Q: The target is a DUF4944 domain-containing protein from Bacillales.

Target sequence: MKKKQYLKWVLLVLILGIGGYWYYSNNAIWGTSDNGMWKANYKKNSDETVGGWIGHIEQKSGGKVQIKEIRFTDNEKTLMKDGNFHEKRREDGEDRSVTKLDPFSTDFYLGNPPKKNHVYKLHITWEKKGHFQTDTFRLK

Starting minibinder: NDGVRVTVTVVPIPGTDTELFTYHIDIDGKKSSVDIYADPLHPPVDPEKFRLFLIKQKRKRQQ

Predicted structure:
């Protein structure tokens, strides 16, 4: 085996290792609730002016619901809580798709990169027809 | 001036190194708030960067 071929393979492994580390360090974490109703991610903000990492959640099913609270946790420590979803939306412009479901979505958090080996969870509490439910799911 | 205003109140949580930062948000007259729990390992987001974040959200929703 020629020394140049061996060195080429060693360099390729190092490049892949460095590339893998870079990709992993910048990769989003994401999750879906067990009932499929919610999808979320926490990813590096592409806008360097704002910076940080952005959490985003989208409703994927279940029809129109009233959101009561969103809570984001790191190893069961609350990082963020937002419970001010009690106001009715204005009819003009917000409910334009009146013939369709109006799925909820929001950017819920701006913060620091996720820490290795930490457990990040979303806890979303919502109401429909007087029934309250909290869906808890992990982003990984 | 984009119709987005942010102010912050800070309350220390007794017996901990954690401070509760409440971001008071006003978007086109609609008021809301977000509670951020900060400690030395999780520093709070600069209010101006948080305001810029909200402006970009507003612009995305207008698309």
């Amino acid at each position: 085996m020629k020394k140049k071929q061996y060195l080429k393979w060693v360099l390729l492994v190092l490049i892949l290792g460095i590339g893998g580390y870079w990709y992993y360090s910048n990769n989003a974490i994401w999750g879906t609730s067990d009932n499929g109703m919610w999808k979320a991610n926490y990813k590096k903000n592409s806008d360097e002016t704002v910076g940080g990492w952005i959490g985003h959640i989208e409703q994927k099913s279940g029809g129109k619901v009233q959101i009561k609270e969103i809570r984001f946790t790191d190893n069961e420590k609350t990082l963020m809580k937002d419970g001010n979803f009690h106001e009715k939306r204005r009819e003009d412009g917000e409910d334009r798709s009146v013939t369709k479901l109006d799925p909820f979505s929001t950017d819920f958090y701006l913060g620091n990169p996720p820490k290795k080996n930490h457990v990040y969870k979303l806890h979303i509490t919502w109401e429909k027809k007087g029934h309250f439910q909290t869906d808890t799911f992990r982003l990984k | 001036n984009d119709g987005v205003r942010v102010t912050v109140t800070v309350v220390p949580i007794p017996g901990t190194d954690t401070e509760l930062f409440t971001y008071h948000i006003d978007i086109d007259g609609k008021k809301s708030s977000v509670d951020i729990y900060a400690d030395p390992l999780h520093p709070p987001v600069d209010p101006e960067k948080f305001r810029l974040f909200l402006i970009k959200q507003k612009r995305k929703r207008q698309q």

A: All the structures and binding effects discussed here are computed predictions, not measurements.

Q: What would you expect the binder swaps K30→V and I36→M to do to binding?

A: Probably strengthen it, so this design becomes the parent, the base for further swaps. Both sit on strand 3. K30 only grazes the target's E94, whereas valine rests against its D95. M36 keeps isoleucine's contact with target Y109 but leaves M80. Either swap could account for the gain.

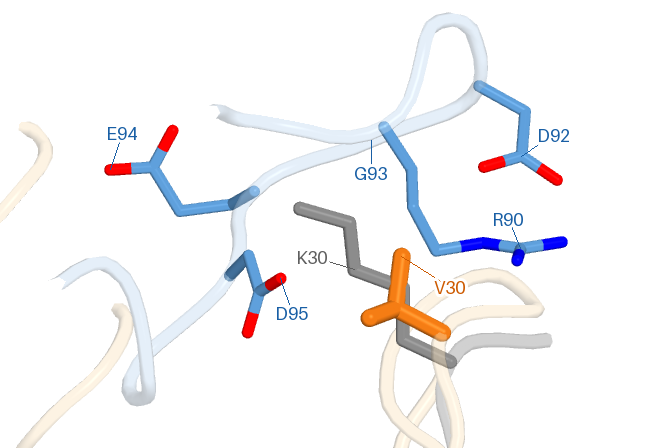
K30→V near target E94 and D95, with the old side chain gray, the new one orange and target residues blue. Each close-up shows one of several predicted models, with close polar atoms joined by dashes; the discussion ignores those that don't recur across predictions.

Q: If H42→Y and K56→M are made, does binding suffer?

A: No, it is predicted to hold steady, and the parent stays. In the binder's loop, tyrosine keeps histidine's hydrogen bond to target D74 and contact with L79, adding a bond to Y120. On the helix, methionine replaces a salt bridge to target D47 with simple contact. Hydrogen bonds to the target's K115, N112 and T49 disappear, so gains and losses may cancel.

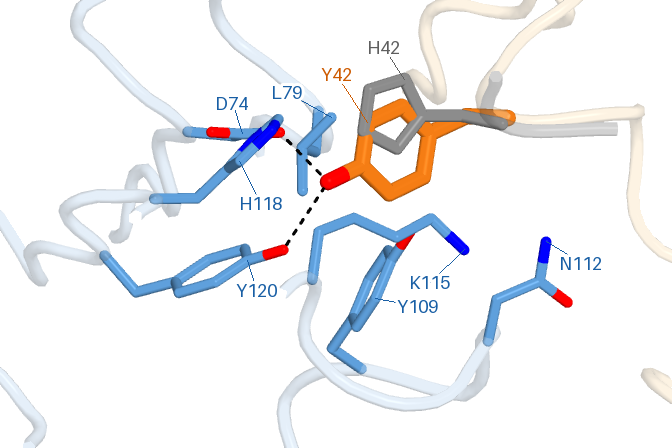
H42→Y with target D74, L79 and Y120.

Q: True or false: S33→T with F53→I changes binding very little.

A: False; predicted binding deteriorates sharply, and no reliable bound arrangement emerges. In the parent, S33 on strand 3 hydrogen-bonds to target N84, while F53 on the helix nestles against the target's I54, D107 and L110. Both replacements branch near the backbone and may fit poorly, but this step cannot separate them.

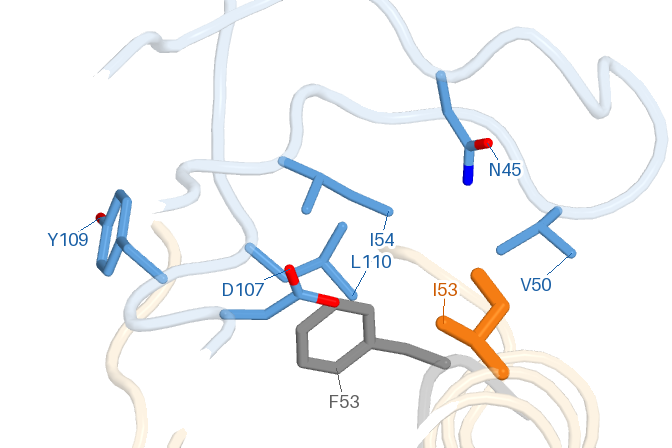
F53→I with target I54, D107 and L110.

Q: What should D39→L do to binding?

A: Probably weaken it greatly. This loop aspartate forms a salt bridge with the target's K77, and with leucine the binder cannot be placed confidently. Leucine is similarly shaped but uncharged, which suggests that the charge pair helps hold the loop.

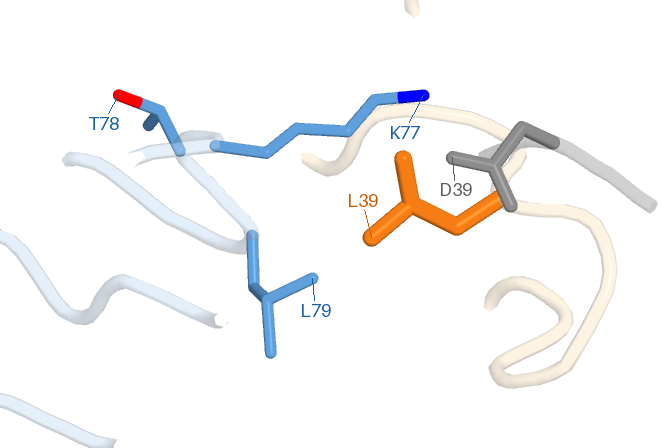
D39→L, laid onto the parent's pose, near target K77, T78 and L79.

Q: Would binding suffer with M36→I and P43→N?

A: Yes, badly, in the prediction. Isoleucine on strand 3 still touches target Y109 and regains M80, and the loop asparagine keeps proline's backbone hydrogen bond to target N112. These contacts don't explain the drop. Losing proline's rigidity or methionine's reach might matter.

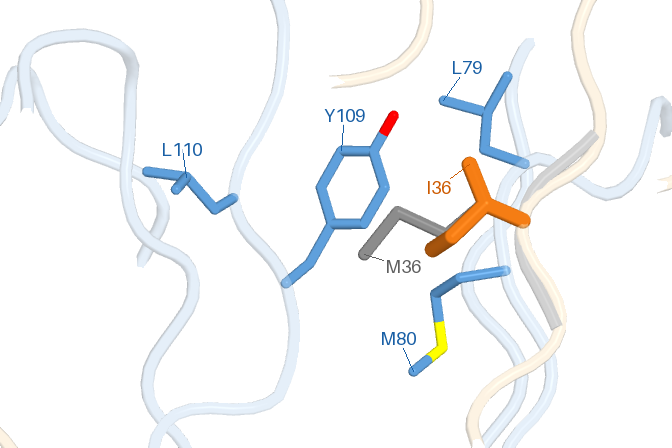
M36→I with target M80 and Y109.

Q: True or false: S33→D with V34→I makes little difference.

A: False; computed binding deteriorates. On strand 3, aspartate keeps the backbone hydrogen bond to target N84 but loses serine's additional bond to it. Isoleucine retains valine's contact with target D82 and also reaches R96. Extra contact doesn't rescue the pair, perhaps because it also brings a negative charge near the target's D82.

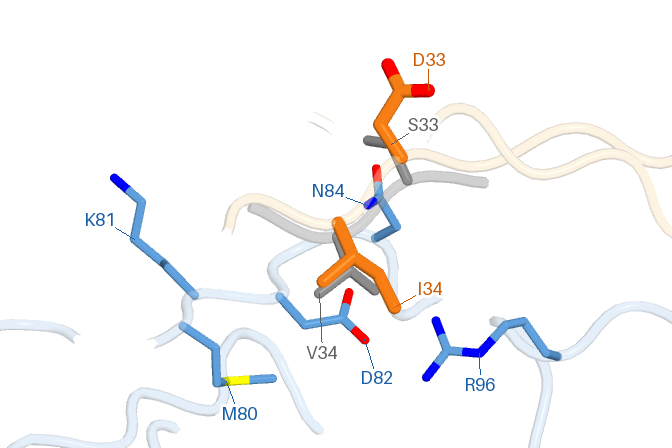
V34→I and S33→D with target D82, N84 and R96.

Q: What do you expect from F53→I alone?

A: Probably much weaker binding. No dependable pose is found, so this swap is damaging even without S33→T. The smaller isoleucine presumably cannot fill the space that the flat ring occupies against the target's I54, D107 and L110. Being hydrophobic seems insufficient here.

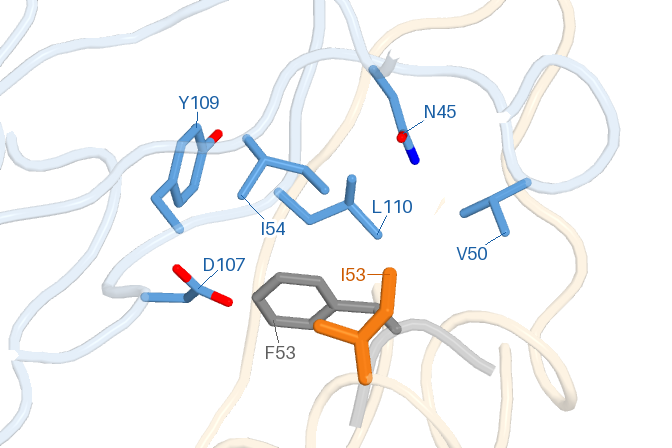
F53→I amid target I54, D107, Y109 and L110.

Q: If F53→R and Q57→R go in together, does binding suffer?

A: Yes, it is predicted to suffer heavily, with no trustworthy placement. The helix gives up both the ring and a glutamine that hydrogen-bonds to target T106 and the backbone of D107. A charge beside the target's nonpolar I54 and L110 is plausibly costly, though neither swap is isolated.

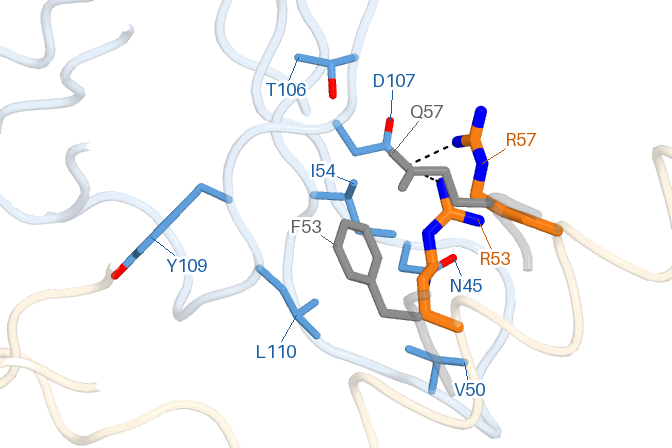
F53→R and Q57→R with target I54, T106, D107 and L110.

Q: True or false: V30→E with Q57→R leaves binding much as it is.

A: True, as modelled, and the parent stays. Glutamate leaves target D95 and only brushes K88 and R96. Arginine loses the bond to target T106 but keeps the one to D107's backbone, and binder F53 gains contact with target Y109. Tolerance of R57 here points toward F53→R as the previous step's problem.

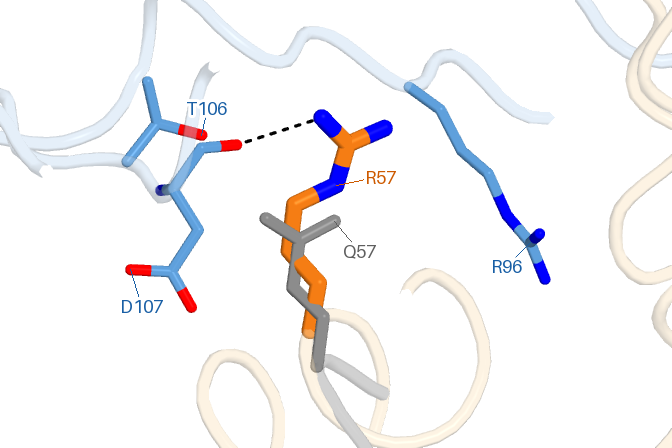
Q57→R with target R96, T106 and D107.

Q: What would L52→I do, if anything?

A: Probably weaken binding a great deal. This helix leucine skims the target's T49 and V50, and isoleucine presses closer. Meanwhile, binder K49 loses its hydrogen bond to target T49's backbone, and binder P43 its bond to target N112. Isoleucine suits helices less well than leucine, which may contribute.

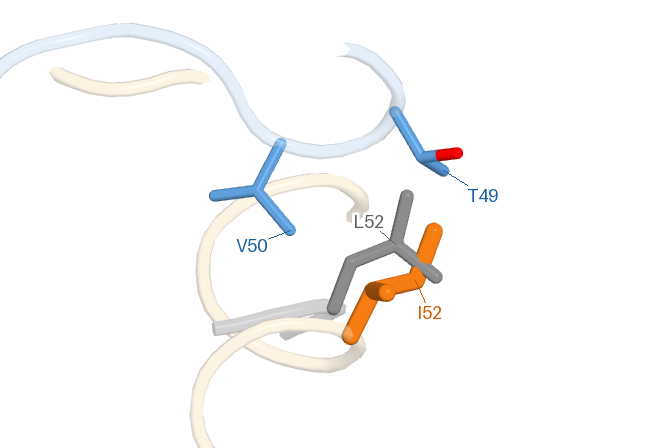
L52→I beside target T49 and V50.

Q: Would R61→H hurt binding?

A: Yes, the predicted loss is large. The helix arginine lightly touches the target's E94, R96, S105 and T106, while histidine just reaches its L101 and S105. Such faint contacts explain little, although a long, positive side chain may benefit from the acidic E94 nearby.

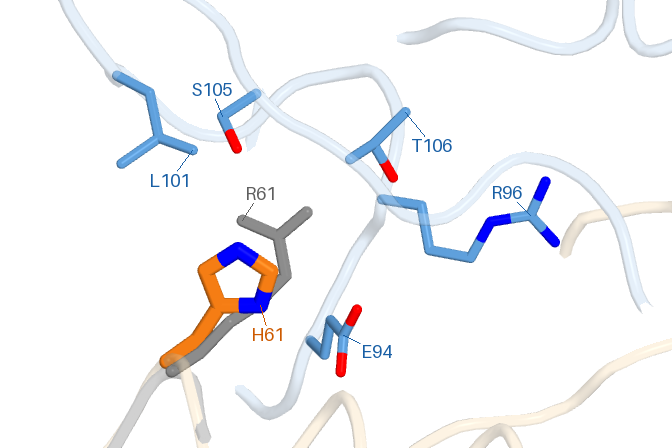
R61→H with target E94, L101 and S105.

Q: True or false: V30→E with K60→R hardly affects binding.

A: False; modelled binding deteriorates steeply. Glutamate again leaves target D95, only grazing R96, while arginine on the helix preserves lysine's salt bridge to target D107. Since V30→E is tolerated alongside Q57→R, suspicion falls on the bulkier R60, but the contacts show no clear cause.

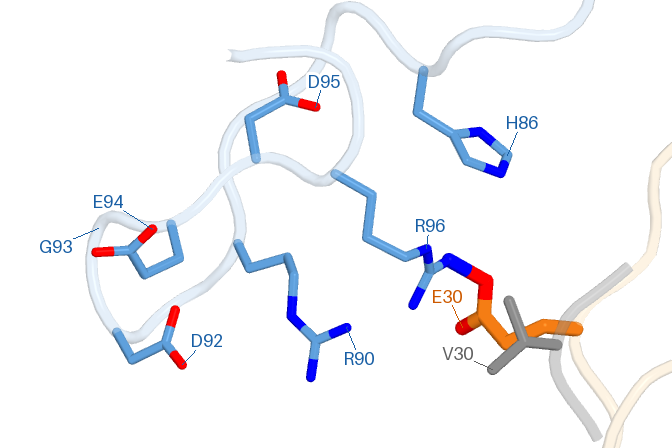
V30→E with target R90, D95 and R96.

Q: How would you expect L52→F to affect binding?

A: Probably hardly at all, so the parent stays. The ring settles against target T49, which leucine only skims. The same hydrogen bonds vanish as with L52→I, so their loss alone cannot explain that step. Side-chain shape is a likelier reason, since phenylalanine and leucine both branch farther from the backbone than isoleucine.

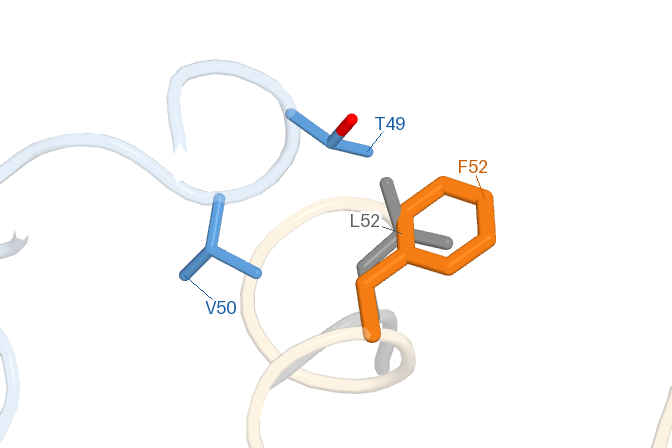
L52→F beside target T49 and V50.

Q: Does binding suffer with M36→Y?

A: Yes, severely, by prediction. Methionine lies against target Y109, whereas tyrosine meets the target's G111 and N112, with the binder sitting differently. The rigid ring probably cannot fit where the flexible chain does.

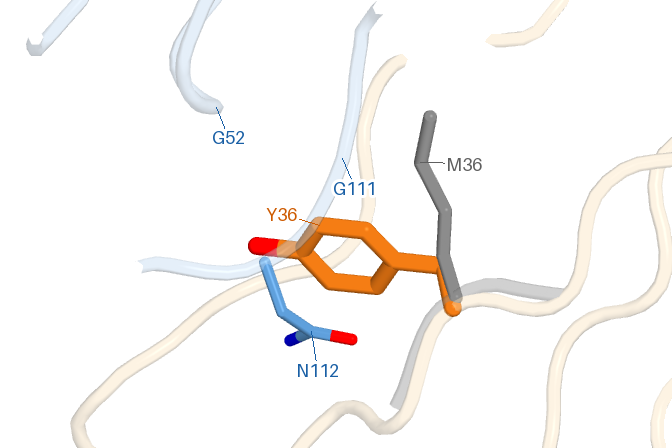
M36→Y, with the old binder laid onto the new pose, near target G52, G111 and N112.

Q: True or false: compared with the parent, K56→V changes binding very little.

A: False; predicted binding improves, and this becomes the parent. The helix loses its salt bridge to target D47, and valine scarcely reaches that residue or V50. Elsewhere, binder S32 gains a hydrogen bond to target R96, binder V34 meets target M80, and binder M36 shifts from target Y109 to L110. Binder P43 loses its bond to target N112, and F53 its contact with target L110. The benefit may come from this resettling more than from valine's own contacts.

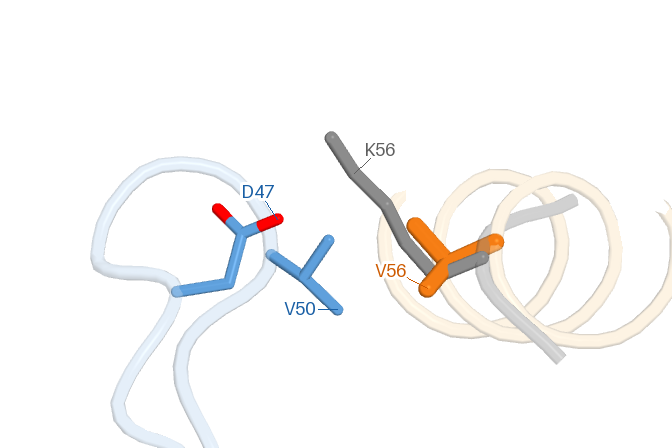
K56→V beside target D47 and V50.

Q: What should F50→P with L52→E do?

A: Probably weaken binding drastically; no convincing complex emerges. In the parent, F50 leans on target Y109 and L52 on target V50. Proline removes an aromatic ring and can disrupt the helix, while glutamate puts charge at a nonpolar contact. Either could be responsible.

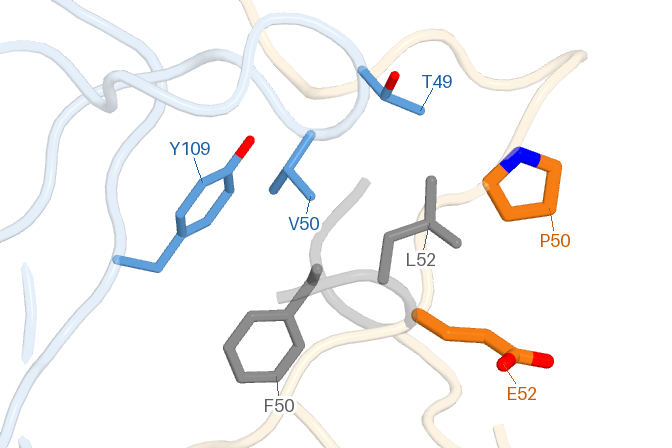
L52→E and F50→P, laid onto the parent's pose, near target T49, V50 and Y109.

Q: If V30→Y is made, does binding suffer?

A: No, it is expected to hold steady, and valine stays. Valine touches the target's R90 and D95. Tyrosine spreads over its R90, D92 and E94 and hydrogen-bonds to D92. This charged target loop seems to have room for a larger residue without rewarding it.

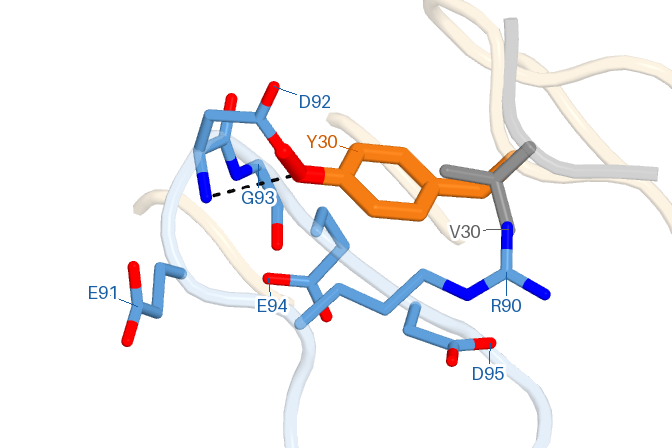
V30→Y with target R90, D92, E94 and D95.

Q: True or false: D39→W with P43→N has little effect.

A: False; computed binding deteriorates. Tryptophan covers the target's K77, T78 and L79 but forfeits the salt bridge, and binder T18 also loses its hydrogen bond to K77. N43 gains a backbone hydrogen bond to target N112, which proline only brushes. The result fits a preference for negative charge at position 39, though P43→N may share the blame.

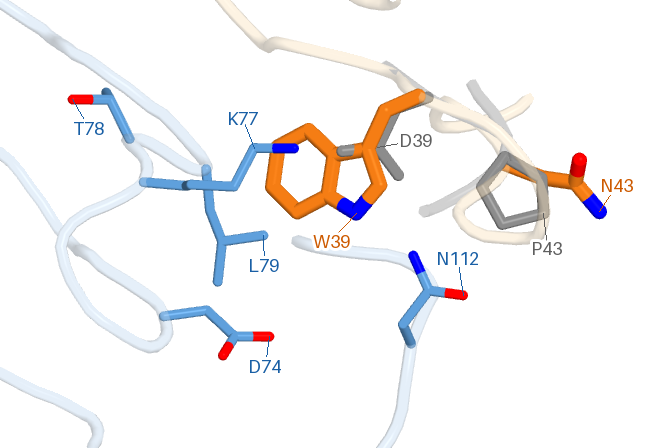
D39→W and P43→N with target K77, T78, L79 and N112.

Q: What do you expect from V34→L with L52→E?

A: Probably far weaker binding. Leucine on strand 3 touches target M80 and D82 as valine does, while glutamate on the helix makes only faint contact with target V50. Binder S32 loses its hold on target N84 and R96, and binder V30 on target R90. Added bulk may displace the strand, or the charge may suit the helix contact poorly.

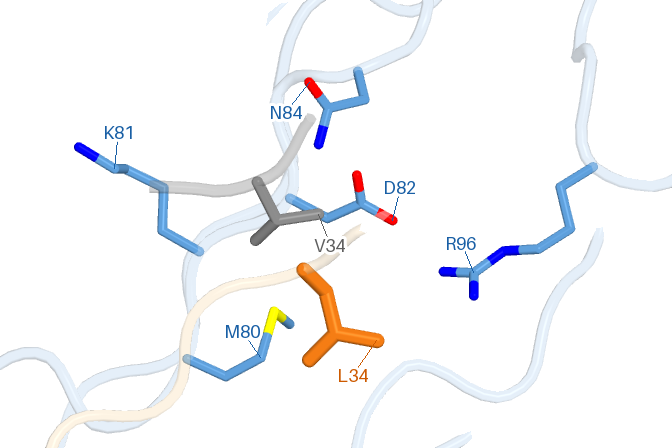
V34→L with target M80, D82, N84 and R96.

Q: Which design comes out best overall?

A: The one carrying K30→V, I36→M and K56→V. It is predicted to bind far better than the start, with a confidently modelled interface.

Its sequence: NDGVRVTVTVVPIPGTDTELFTYHIDIDGVKSSVDMYADPLHPPVDPEKFRLFLIVQKRKRQQ

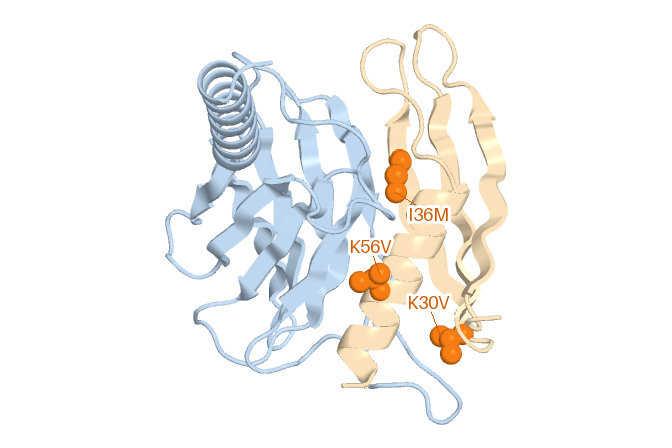
The final complex, with the target pale blue, the binder pale orange and side chains that differ from the start as orange spheres.

Q: What does this target want from a binder?

A: The predictions favor a strand that pairs with the target's own, through backbone hydrogen bonds from binder D35 and Y37 to target K81 and L79. On either side, they favor a small polar S33 bonding to target N84 and an acidic D39 facing target K77. On the helix, aromatic F53 appears central, against the target's I54 and D107 to Y109. Binder F50 and flexible M36 add nonpolar contact with target Y109 and L110.

They also favor valine over lysine at binder position 56, arginine over histidine at 61, and leucine or phenylalanine over isoleucine at 52, while position 30 is fairly tolerant. They disfavor removing the ring at 53 or the charge at 39, and putting tyrosine at 36. Replacing the binder's V34, P43, F50 or K60, or putting glutamate at 52, looks risky, though that evidence comes only from paired swaps.